# Nanobody design against a DUF192 domain-containing protein

An exposed aromatic side chain offers a binder a greasy surface, but any polar group buried beside it needs a hydrogen-bond partner. This site on the DUF192 domain-containing protein from Syntrophothermus poses both problems: loops rich in phenylalanine and tryptophan lie near exposed backbone and a glutamate on a strand.

Target sequence: MLVINLTRNQVLAERAVYAGTFWSRFRGWMGKKTAEFGEALLLDPCRSVHTFWMRFPIDVVFVSADGLVVHVIEKMEPFRFSPVVRRAKLVIELPPGVVSRTGTRAGDRLMLQNSGGIFL

Starting nanobody (VHH): EVQLVESGGGLVQPGGSLRLSCAASGGTGRVLEWGWFRQAPGKEREFVAAINLILGLTAYADSVKGRFTISADNSKNTAYLQMNSLKPEDTAVYYCAKLEFHRVGDWGQGTLVTVSS

A model of the two together, with the target as the first chain:
């Protein structure tokens, strides 16, 4: 799955994984010591995340149902939890530094595209 | 989707103990990851303890480490928080939550713990 910041004309991820189920979330960043650029985990539905068992920080992008970035957390450290972002429908978890490199911020519009077409 | 009900709160003297329970019902399976949180008046909700039954891991906030113990009884779909050596600073509404790897999910309605002379 491809994640594009349309506002910034930047690719956030080329191989995002949709983690809509408990077991897909379990297999997400599980056991990893790092995340590679181009990877992402897509949590849907989701309005709050935690990093209690993580081994590395992540960038966290909260997205509304219509593809608007409503909140961003850069380099969220392990052993943390986020506030509940009421306007969010889904969350994109990214390798640390992707948000900074792309200039992604609240108000930006994203496009999510799978092999079958535009997802969001 | 899952209903969480906390119990065991009350008034206790400093140095005392309480055991909180959180029972889950109405879901499609056992809760495999639990969190305890608390919110004092005028403050933001803060993390207290978490347990992941798949990984066999526990975690505690520094302020409660060595005094509080999280556990779960999978056969009863219930989590517990044993609170020892209680201090006035532990006064809060205590919430349990169902955690779901990365996602913070369903919350209970809370149980009040008051530590006061």
């Amino acid at each position: 799955m491809l994640v594009i910041n349309l506002t910034r004309n930047q690719v956030l991820a080329e191989r995002a994984v949709y983690a809509g189920t408990f077991w897909s979330r379990f297999r997400g960043w599980m056991g990893k010591k790092t995340a590679e650029f181009g990877e992402a985990l897509l949590l849907d539905p989701c309005r709050s995340v935690h990093t209690f068992w993580m081994r590395f920080p992540i960038d966290v992008v909260f997205v509304s149902a219509d593809g608007l970035v409503v909140h961003v957390i850069e380099k969220m450290e392990p052993f943390r939890f986020s506030p509940v972002v009421r306007r969010a429908k889904l969350v994109i978890e990214l390798p640390p530094g992707v948000v900074s490199r792309t200039g992604t911020r609240a108000g930006d519009r994203l496009m999510l595209q799978n092999s079958g077409g535009i997802f969001l | 989707e899952v209903q969480l009900v906390e119990s065991g709160g009350g008034l206790v003297q400093p140095g005392g103990s309480l055991r909180l329970s959180c029972a889950a019902s109405g879901g499609t399976g056992r809760v495999l990851e639990w969190g305890w949180f608390r919110q004092a008046p005028g403050k933001e909700r803060e993390f207290v303890a978490a347990i992941n039954l798949i990984l066999g891991l526990t975690a505690y906030a520094d302020s409660v480490k060595g005094r509080f113990t999280i556990s779960a009884d999978n056969s009863k779909n219930t989590a517990y928080l044993q609170m020892n050596s209680l201090k006035p600073e532990d006064t809060a509404v205590y919430y349990c939550a169902k955690l779901e790897f990365h996602r913070v999910g369903d919350w209970g309605q809370g149980t009040l713990v008051t530590v006061s002379s």

Every structure and every effect on binding here comes from a computer prediction, not from measurement. Residues are numbered sequentially along each chain, without an antibody numbering scheme.

The nanobody starts with CDR2 and framework residues against the target's aromatics, and CDR3 running alongside target S48 to H50. All replacements are in the binder. Each design is compared with the baseline, the highest-ranking design up to that point.

## H102→G

Q: What happens when this CDR3 histidine loses its side chain?

A: Computed binding goes down sharply, and the complex cannot be placed reliably. In the baseline, H102 nestles among target W29, L41, L43 and M54 and hydrogen-bonds to target E93. Glycine presumably leaves that pocket empty and the carboxylate without its partner.

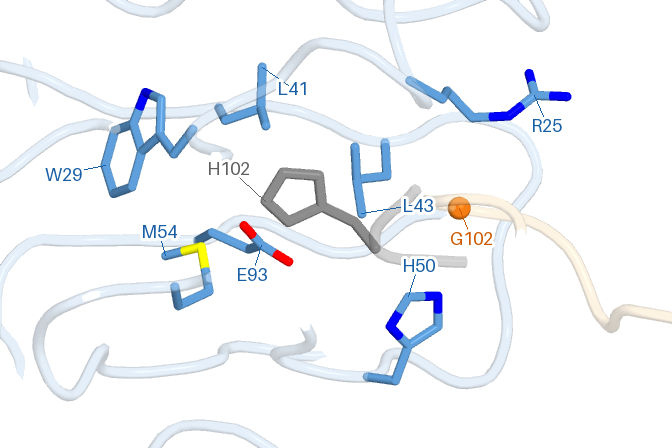
H102→G near target W29, H50 and E93, with the old side chain gray, the new one orange and target residues blue. Each close-up shows one of several predicted models, with close polar atoms joined by dashes; a bond that most other predictions lack is treated as absent in the text.

## I54→M + T58→W + F101→V + R103→Y

Q: How does reshaping CDR2 and CDR3 together turn out?

A: The design ranks far lower, with no dependable binding geometry. Baseline I54 and F101 both rest against target F22 and F26, R103 hydrogen-bonds to the backbone of target P45, and T58 is peripheral. No single replacement can be blamed.

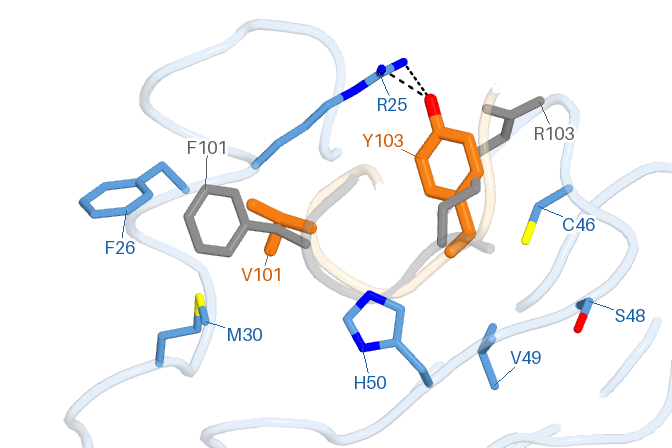
R103→Y and F101→V near target R25, F26 and C46.

## T28→L + L57→G + E100→S + H102→T

Q: What comes of a leucine in CDR1 and smaller side chains in CDR2 and CDR3?

A: This design ranks higher and becomes the baseline. T102 gives up histidine's contacts with target W29, L41 and L43, yet keeps the hydrogen bond to target E93 and the backbone pairing with target H50. S100 drops the salt bridge to target R25, G57 only grazes target W53, and L28 stays off the interface. The gain belongs to the set as a whole.

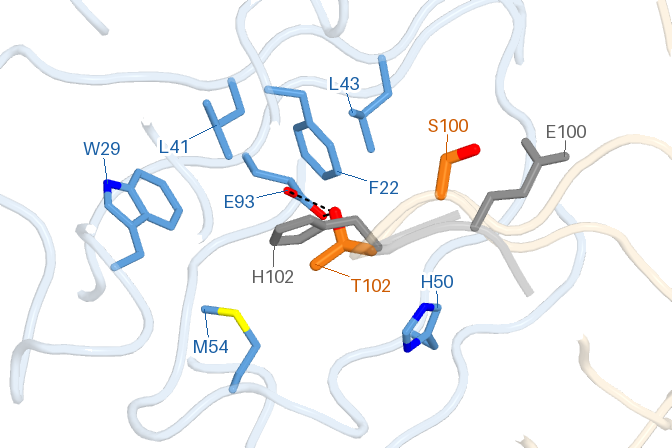
H102→T and E100→S near target F22, H50 and E93.

## A50→S + N52→R + F101→Y + V104→A

Q: How do more polar residues and a shorter position 104 compare?

A: Computed binding falls steeply, and the arrangement is uncertain. Binder A50, N52 and F101 lie against target F52, W53 and F26 respectively, while V104 covers target V49 and F81. Adding polarity and removing carbon may both suit these greasy surfaces poorly.

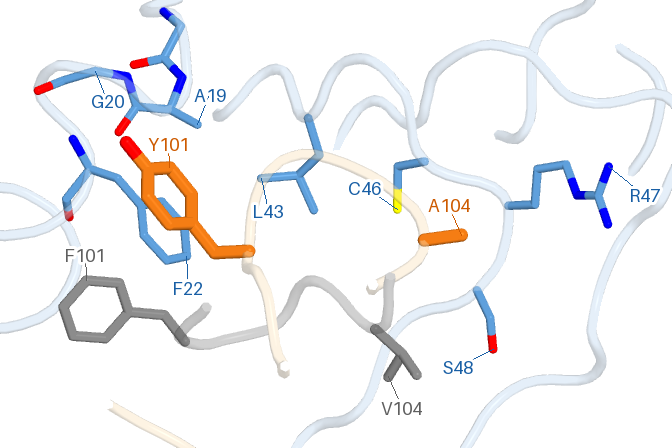
F101→Y and V104→A, overlaid on the baseline pose, near target F22, C46 and S48.

## F101→G

Q: What follows from removing this aromatic ring from CDR3?

A: Computed binding goes up, and G101 is carried forward. The ring's contact with target F26 disappears, but the backbone hydrogen bond to target H50 survives. Binder L32 and I54 now reach target F22, and I54 also meets F26, although binder E33 loses its hydrogen bond to target W53. Glycine may give the loop room to settle.

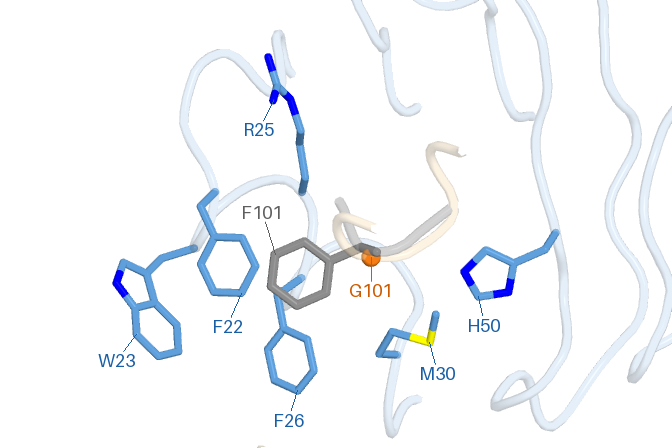
F101→G near target F22, F26 and H50.

## L32→M + A50→G + I51→K + L99→I

Q: What is the effect of these replacements across all three CDRs?

A: The design ranks much lower, and no clear complex emerges. Baseline L32 meets target F22, A50 meets target F52 and W53, and L99 meets target H50. Disturbing these contacts could be costly, as could putting a charge at the largely noninteracting position 51.

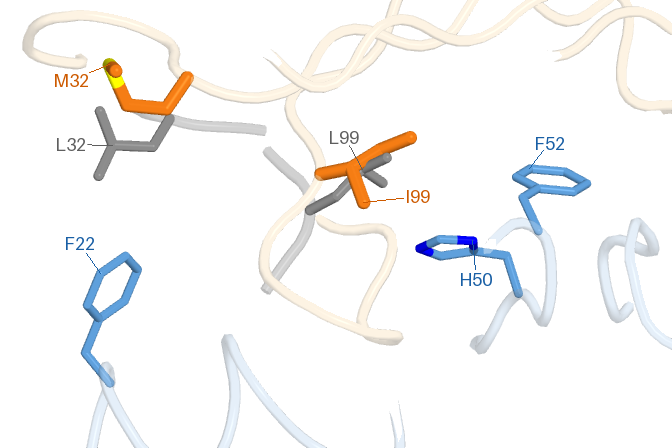
L99→I and L32→M near target F22, H50 and F52.

## S100→D + T102→H

Q: How does CDR3 fare with an aspartate and a histidine?

A: It fares much worse in computed binding. Yet D100 forms a salt bridge with target R25, and H102 keeps the bond to target E93 while reaching target W29 and M30. Binder V104 loses target F81 and I54 loses target F22, but the contacts do not clearly explain so large a drop.

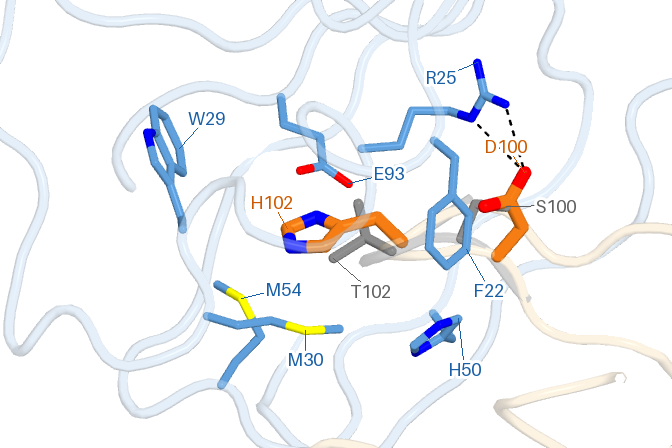
T102→H and S100→D near target R25, W29 and E93.

## T102→H

Q: What does the histidine do alone?

A: The design ranks lower. H102 still bonds to target H50 and E93 and adds contacts with target G28 and W29, while binder L32 and I54 lose touch with the target's nearby phenylalanines. The larger ring may displace that target loop. The drop is smaller than with D100 present, suggesting that aspartate adds a cost despite its salt bridge.

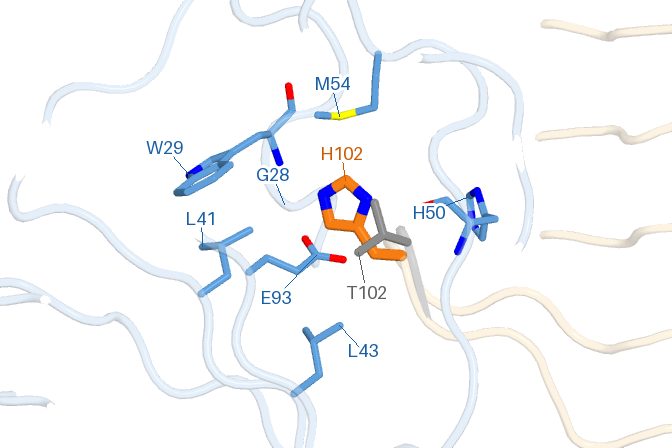
T102→H near target G28, W29, H50 and E93.

## L32→Y + A50→L + G57→N + L99→I

Q: What results from added bulk in CDR1 and CDR2, with a differently branched residue 99?

A: Computed binding goes down a long way. Y32 and L50 keep their predecessors' aromatic partners, and N57 gains contact with target W53, but I99 only brushes target H50. Poorer fit at 99 or crowding at 50 is plausible, though neither is isolated.

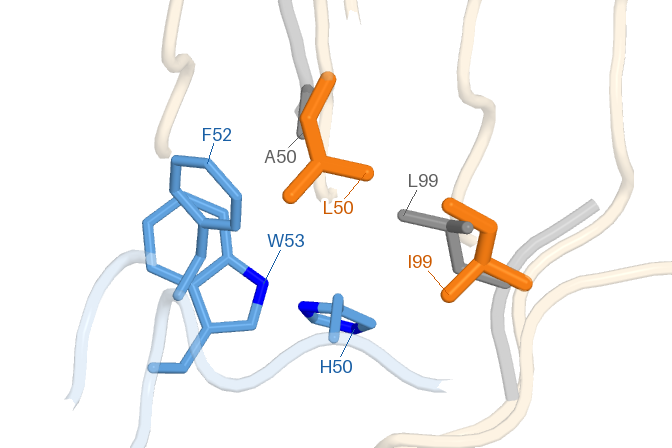
A50→L and L99→I near target H50, F52 and W53.

## T58→W + V104→Y

Q: How do large aromatics perform in CDR2 and CDR3?

A: They rank far below the baseline, leaving the binding mode unresolved. T58 hardly engages the target, whereas V104 pairs its backbone with target S48 and fits against target V49, H50 and F81. Tyrosine may be too large there, though the tryptophan could also contribute.

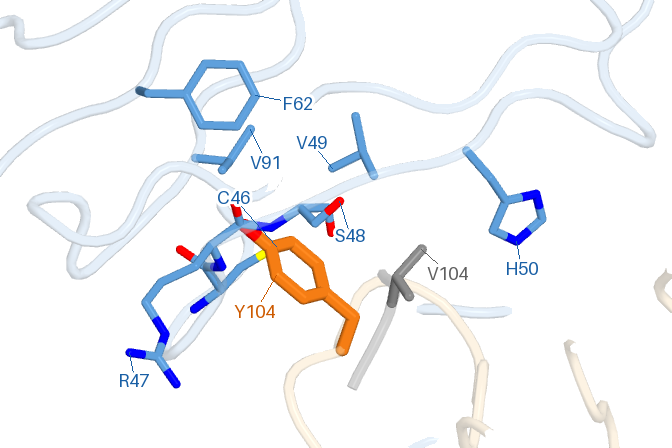
V104→Y, overlaid on the baseline pose, near target S48, V49 and H50.

## L32→M + S100→E + T102→Y + R103→S

Q: What does reworking the middle of CDR3 alongside a CDR1 replacement do?

A: Computed binding drops heavily, with no trustworthy placement. Tyrosine may overfill the space where T102 bonds to target E93, and serine is probably too short to copy R103's bond to target P45. The shares of M32 and E100 are unknown.

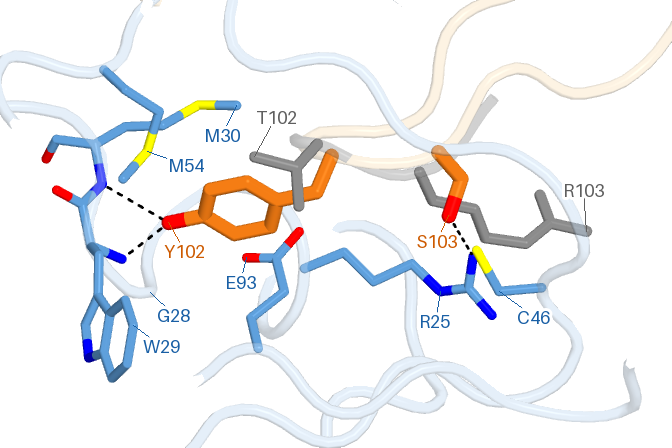
T102→Y and R103→S near target R25, C46 and E93.

## G101→P

Q: What happens when proline replaces this CDR3 glycine?

A: The design ranks far lower and cannot be docked with confidence. G101 uses its backbone to hydrogen-bond to target H50. Proline has no amide hydrogen and restricts backbone angles, and either feature could disrupt that arrangement.

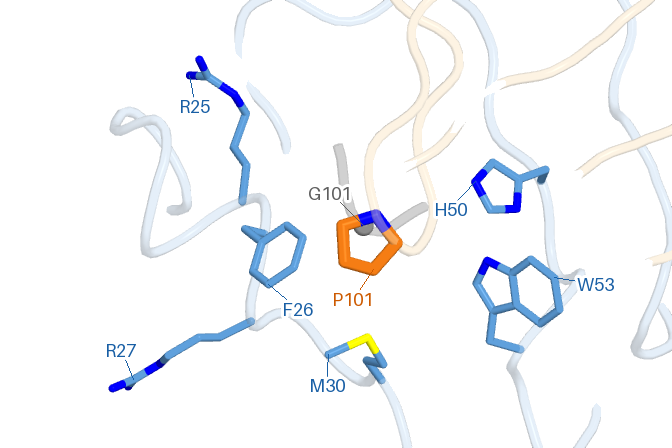
G101→P near target F26, M30 and H50.

## R103→K + V104→E

Q: How does a lysine–glutamate pair serve in CDR3?

A: Computed binding is greatly reduced, and the geometry is unsettled. Lysine keeps the charge but lacks the broad guanidinium group of R103, which bonds to target P45. Glutamate brings a charge to where valine meets target V49 and F81. Either could be responsible.

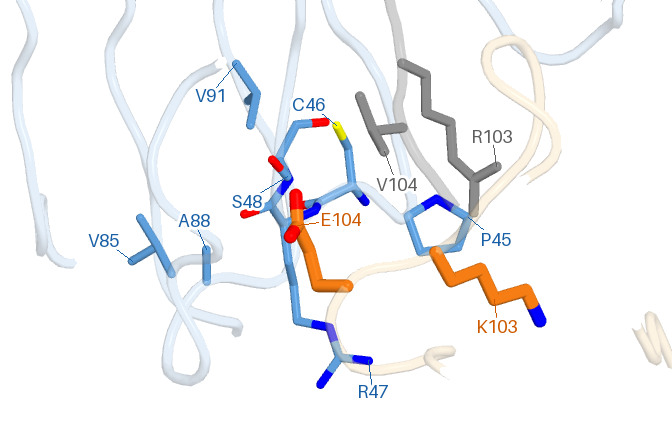
V104→E and R103→K, overlaid on the baseline pose, near target P45, C46 and S48.

## E33→L + A59→N + S100→T + V104→P

Q: Where does this combination, spanning all three CDRs, rank?

A: It ranks far lower, without a credible complex. Baseline E33 touches target F26, S100 touches target R25, and A59 skims target F52 and W53. Proline could break the backbone pairing of position 104 with target S48, but its effect is not separated from the rest.

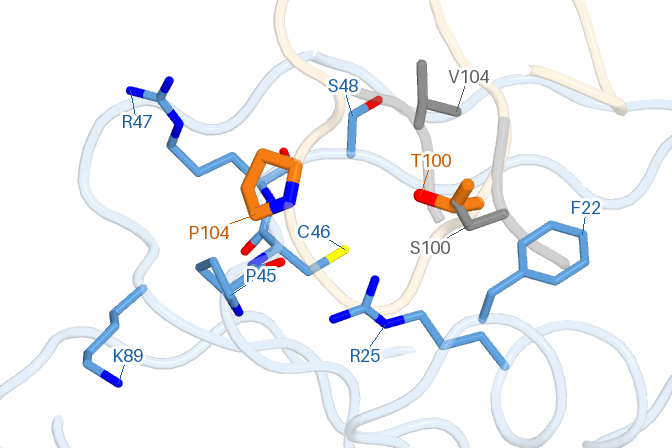
V104→P and S100→T, overlaid on the baseline pose, near target R25, C46 and S48.

## T102→I

Q: What changes when this branched CDR3 residue becomes nonpolar?

A: Computed binding goes down sharply, and the pose becomes doubtful. Isoleucine branches like threonine but has an ethyl group in place of the hydroxyl that bonds to target E93. As with glycine, an unpartnered carboxylate is a likely cause.

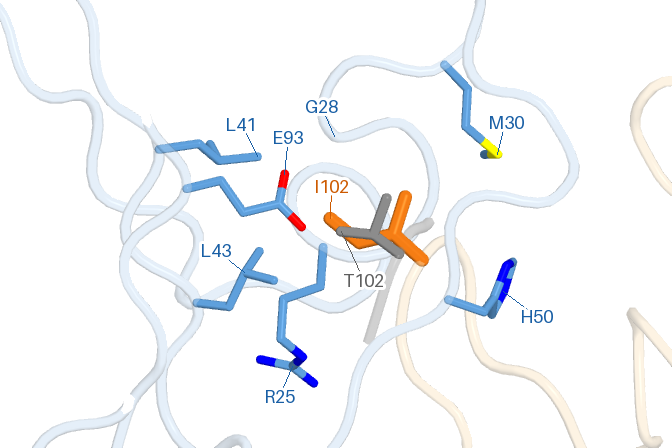
T102→I near target L43, H50 and E93.

## L99→F + S100→V

Q: What comes of larger hydrophobic residues early in CDR3?

A: The design ranks lower. F99 keeps target H50 and adds target F52, while V100 leaves target R25 and only skirts W23, S24 and F26. Binder L32 and I54 lose their phenylalanine contacts. The extra bulk may shift the target loop without improving the fit.

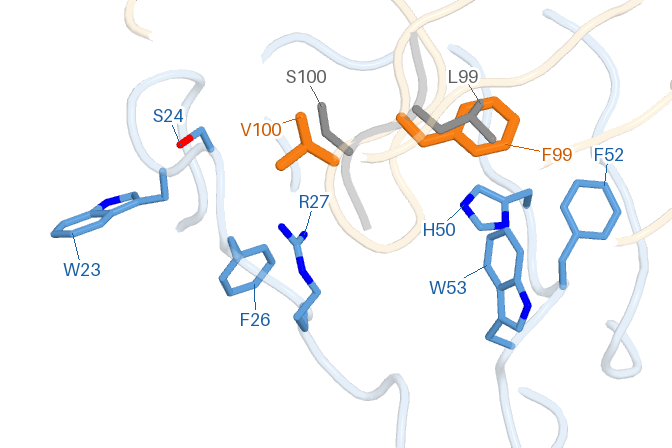
L99→F and S100→V near target F26, H50 and F52.

## A50→L + N52→M + T102→Y + V104→T

Q: How do greasier CDR2 residues combine with tyrosine and threonine in CDR3?

A: Computed binding falls far below the baseline, and no reliable structure results. Binder A50 and N52 already fit against target W53, so larger residues may crowd it. Y102 may not fit beside target E93, and T104 puts a hydroxyl into a mostly nonpolar contact. The causes cannot be separated.

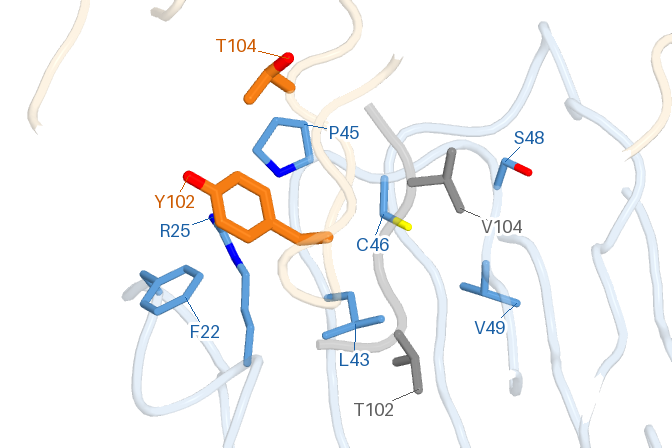
T102→Y and V104→T, overlaid on the baseline pose, near target L43, S48 and V49.

## I54→V + L55→G

Q: What is the effect of trimming the tip of CDR2?

A: Computed binding goes up, making this the new baseline. The pair gives up contacts with target F22, W23, F26 and W53, and V54 merely grazes target R27. Meanwhile G101 pairs its backbone with target F26, and S100 and R103 meet target W23. R103 also no longer sits near the like charge of target R25. A smaller tip may let this target loop settle against CDR3.

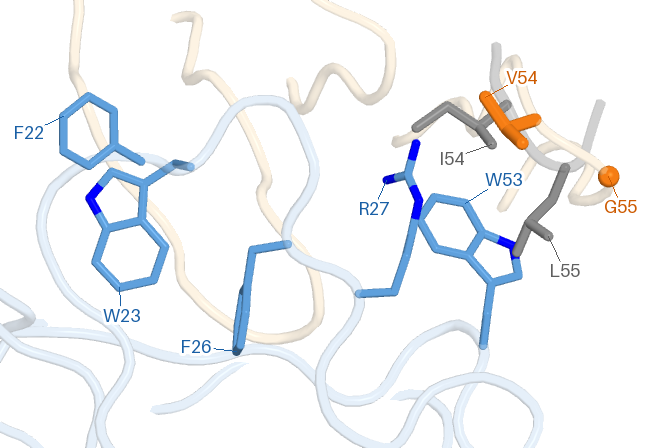
I54→V and L55→G near target W23, F26, R27 and W53.

## R103→L

Q: What does leucine do in place of this CDR3 arginine?

A: The design ranks much lower, with an ill-defined complex. R103 lies against target W23 and C46 and hydrogen-bonds to the backbone of target P45. Leucine offers a nonpolar surface but no side-chain donor, so losing that bond and arginine's reach probably matters.

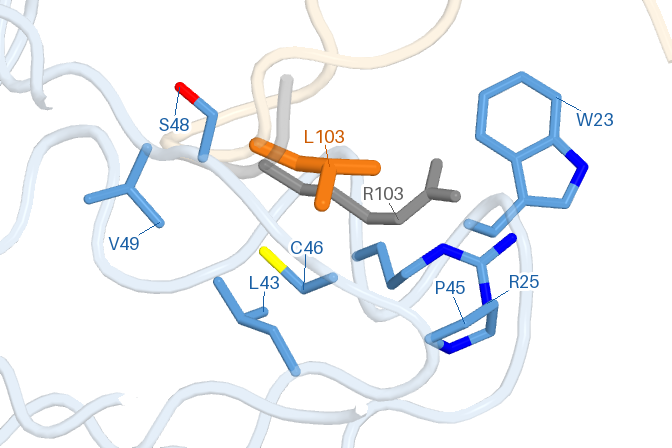
R103→L near target W23, P45 and C46.

## What this target wants

The best design carries T28→L + I54→V + L55→G + L57→G + E100→S + F101→G + H102→T. It ranks far higher than the start, and its predicted interface is moderately confident.

Final sequence: EVQLVESGGGLVQPGGSLRLSCAASGGLGRVLEWGWFRQAPGKEREFVAAINLVGGGTAYADSVKGRFTISADNSKNTAYLQMNSLKPEDTAVYYCAKLSGTRVGDWGQGTLVTVSS

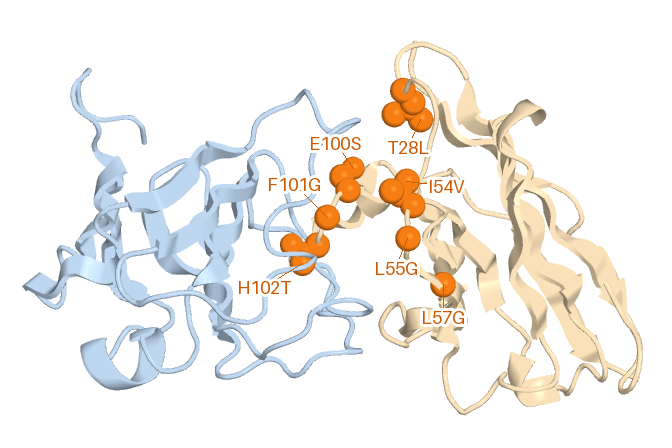
The whole final complex, with the target pale blue, the binder pale orange and side chains that differ from the start as orange spheres.

The predictions favor a CDR3 that binds through its backbone, with G101 paired to target F26, T102 to target H50 and V104 to target S48. Position 101 does best as glycine, and position 102 as a small hydrogen-bond donor for target E93. Position 103 favors arginine, which reaches target P45. Valine appears to suit 104, although its alternatives appear only in combinations.

Around this core, binder L99, A50 and N52 cover target F52 and W53 between them, and framework F37, F47 and W107 meet target F81. Binder E33 forms a salt bridge with target R27. The predictions also favor a trimmed CDR2 tip, which may leave room for the target loop around F26.

They argue against proline at 101, glycine, isoleucine or histidine at 102, and leucine at 103. Added bulk or a salt bridge from position 100 deserves caution too, since extra contacts here often accompany lower computed binding.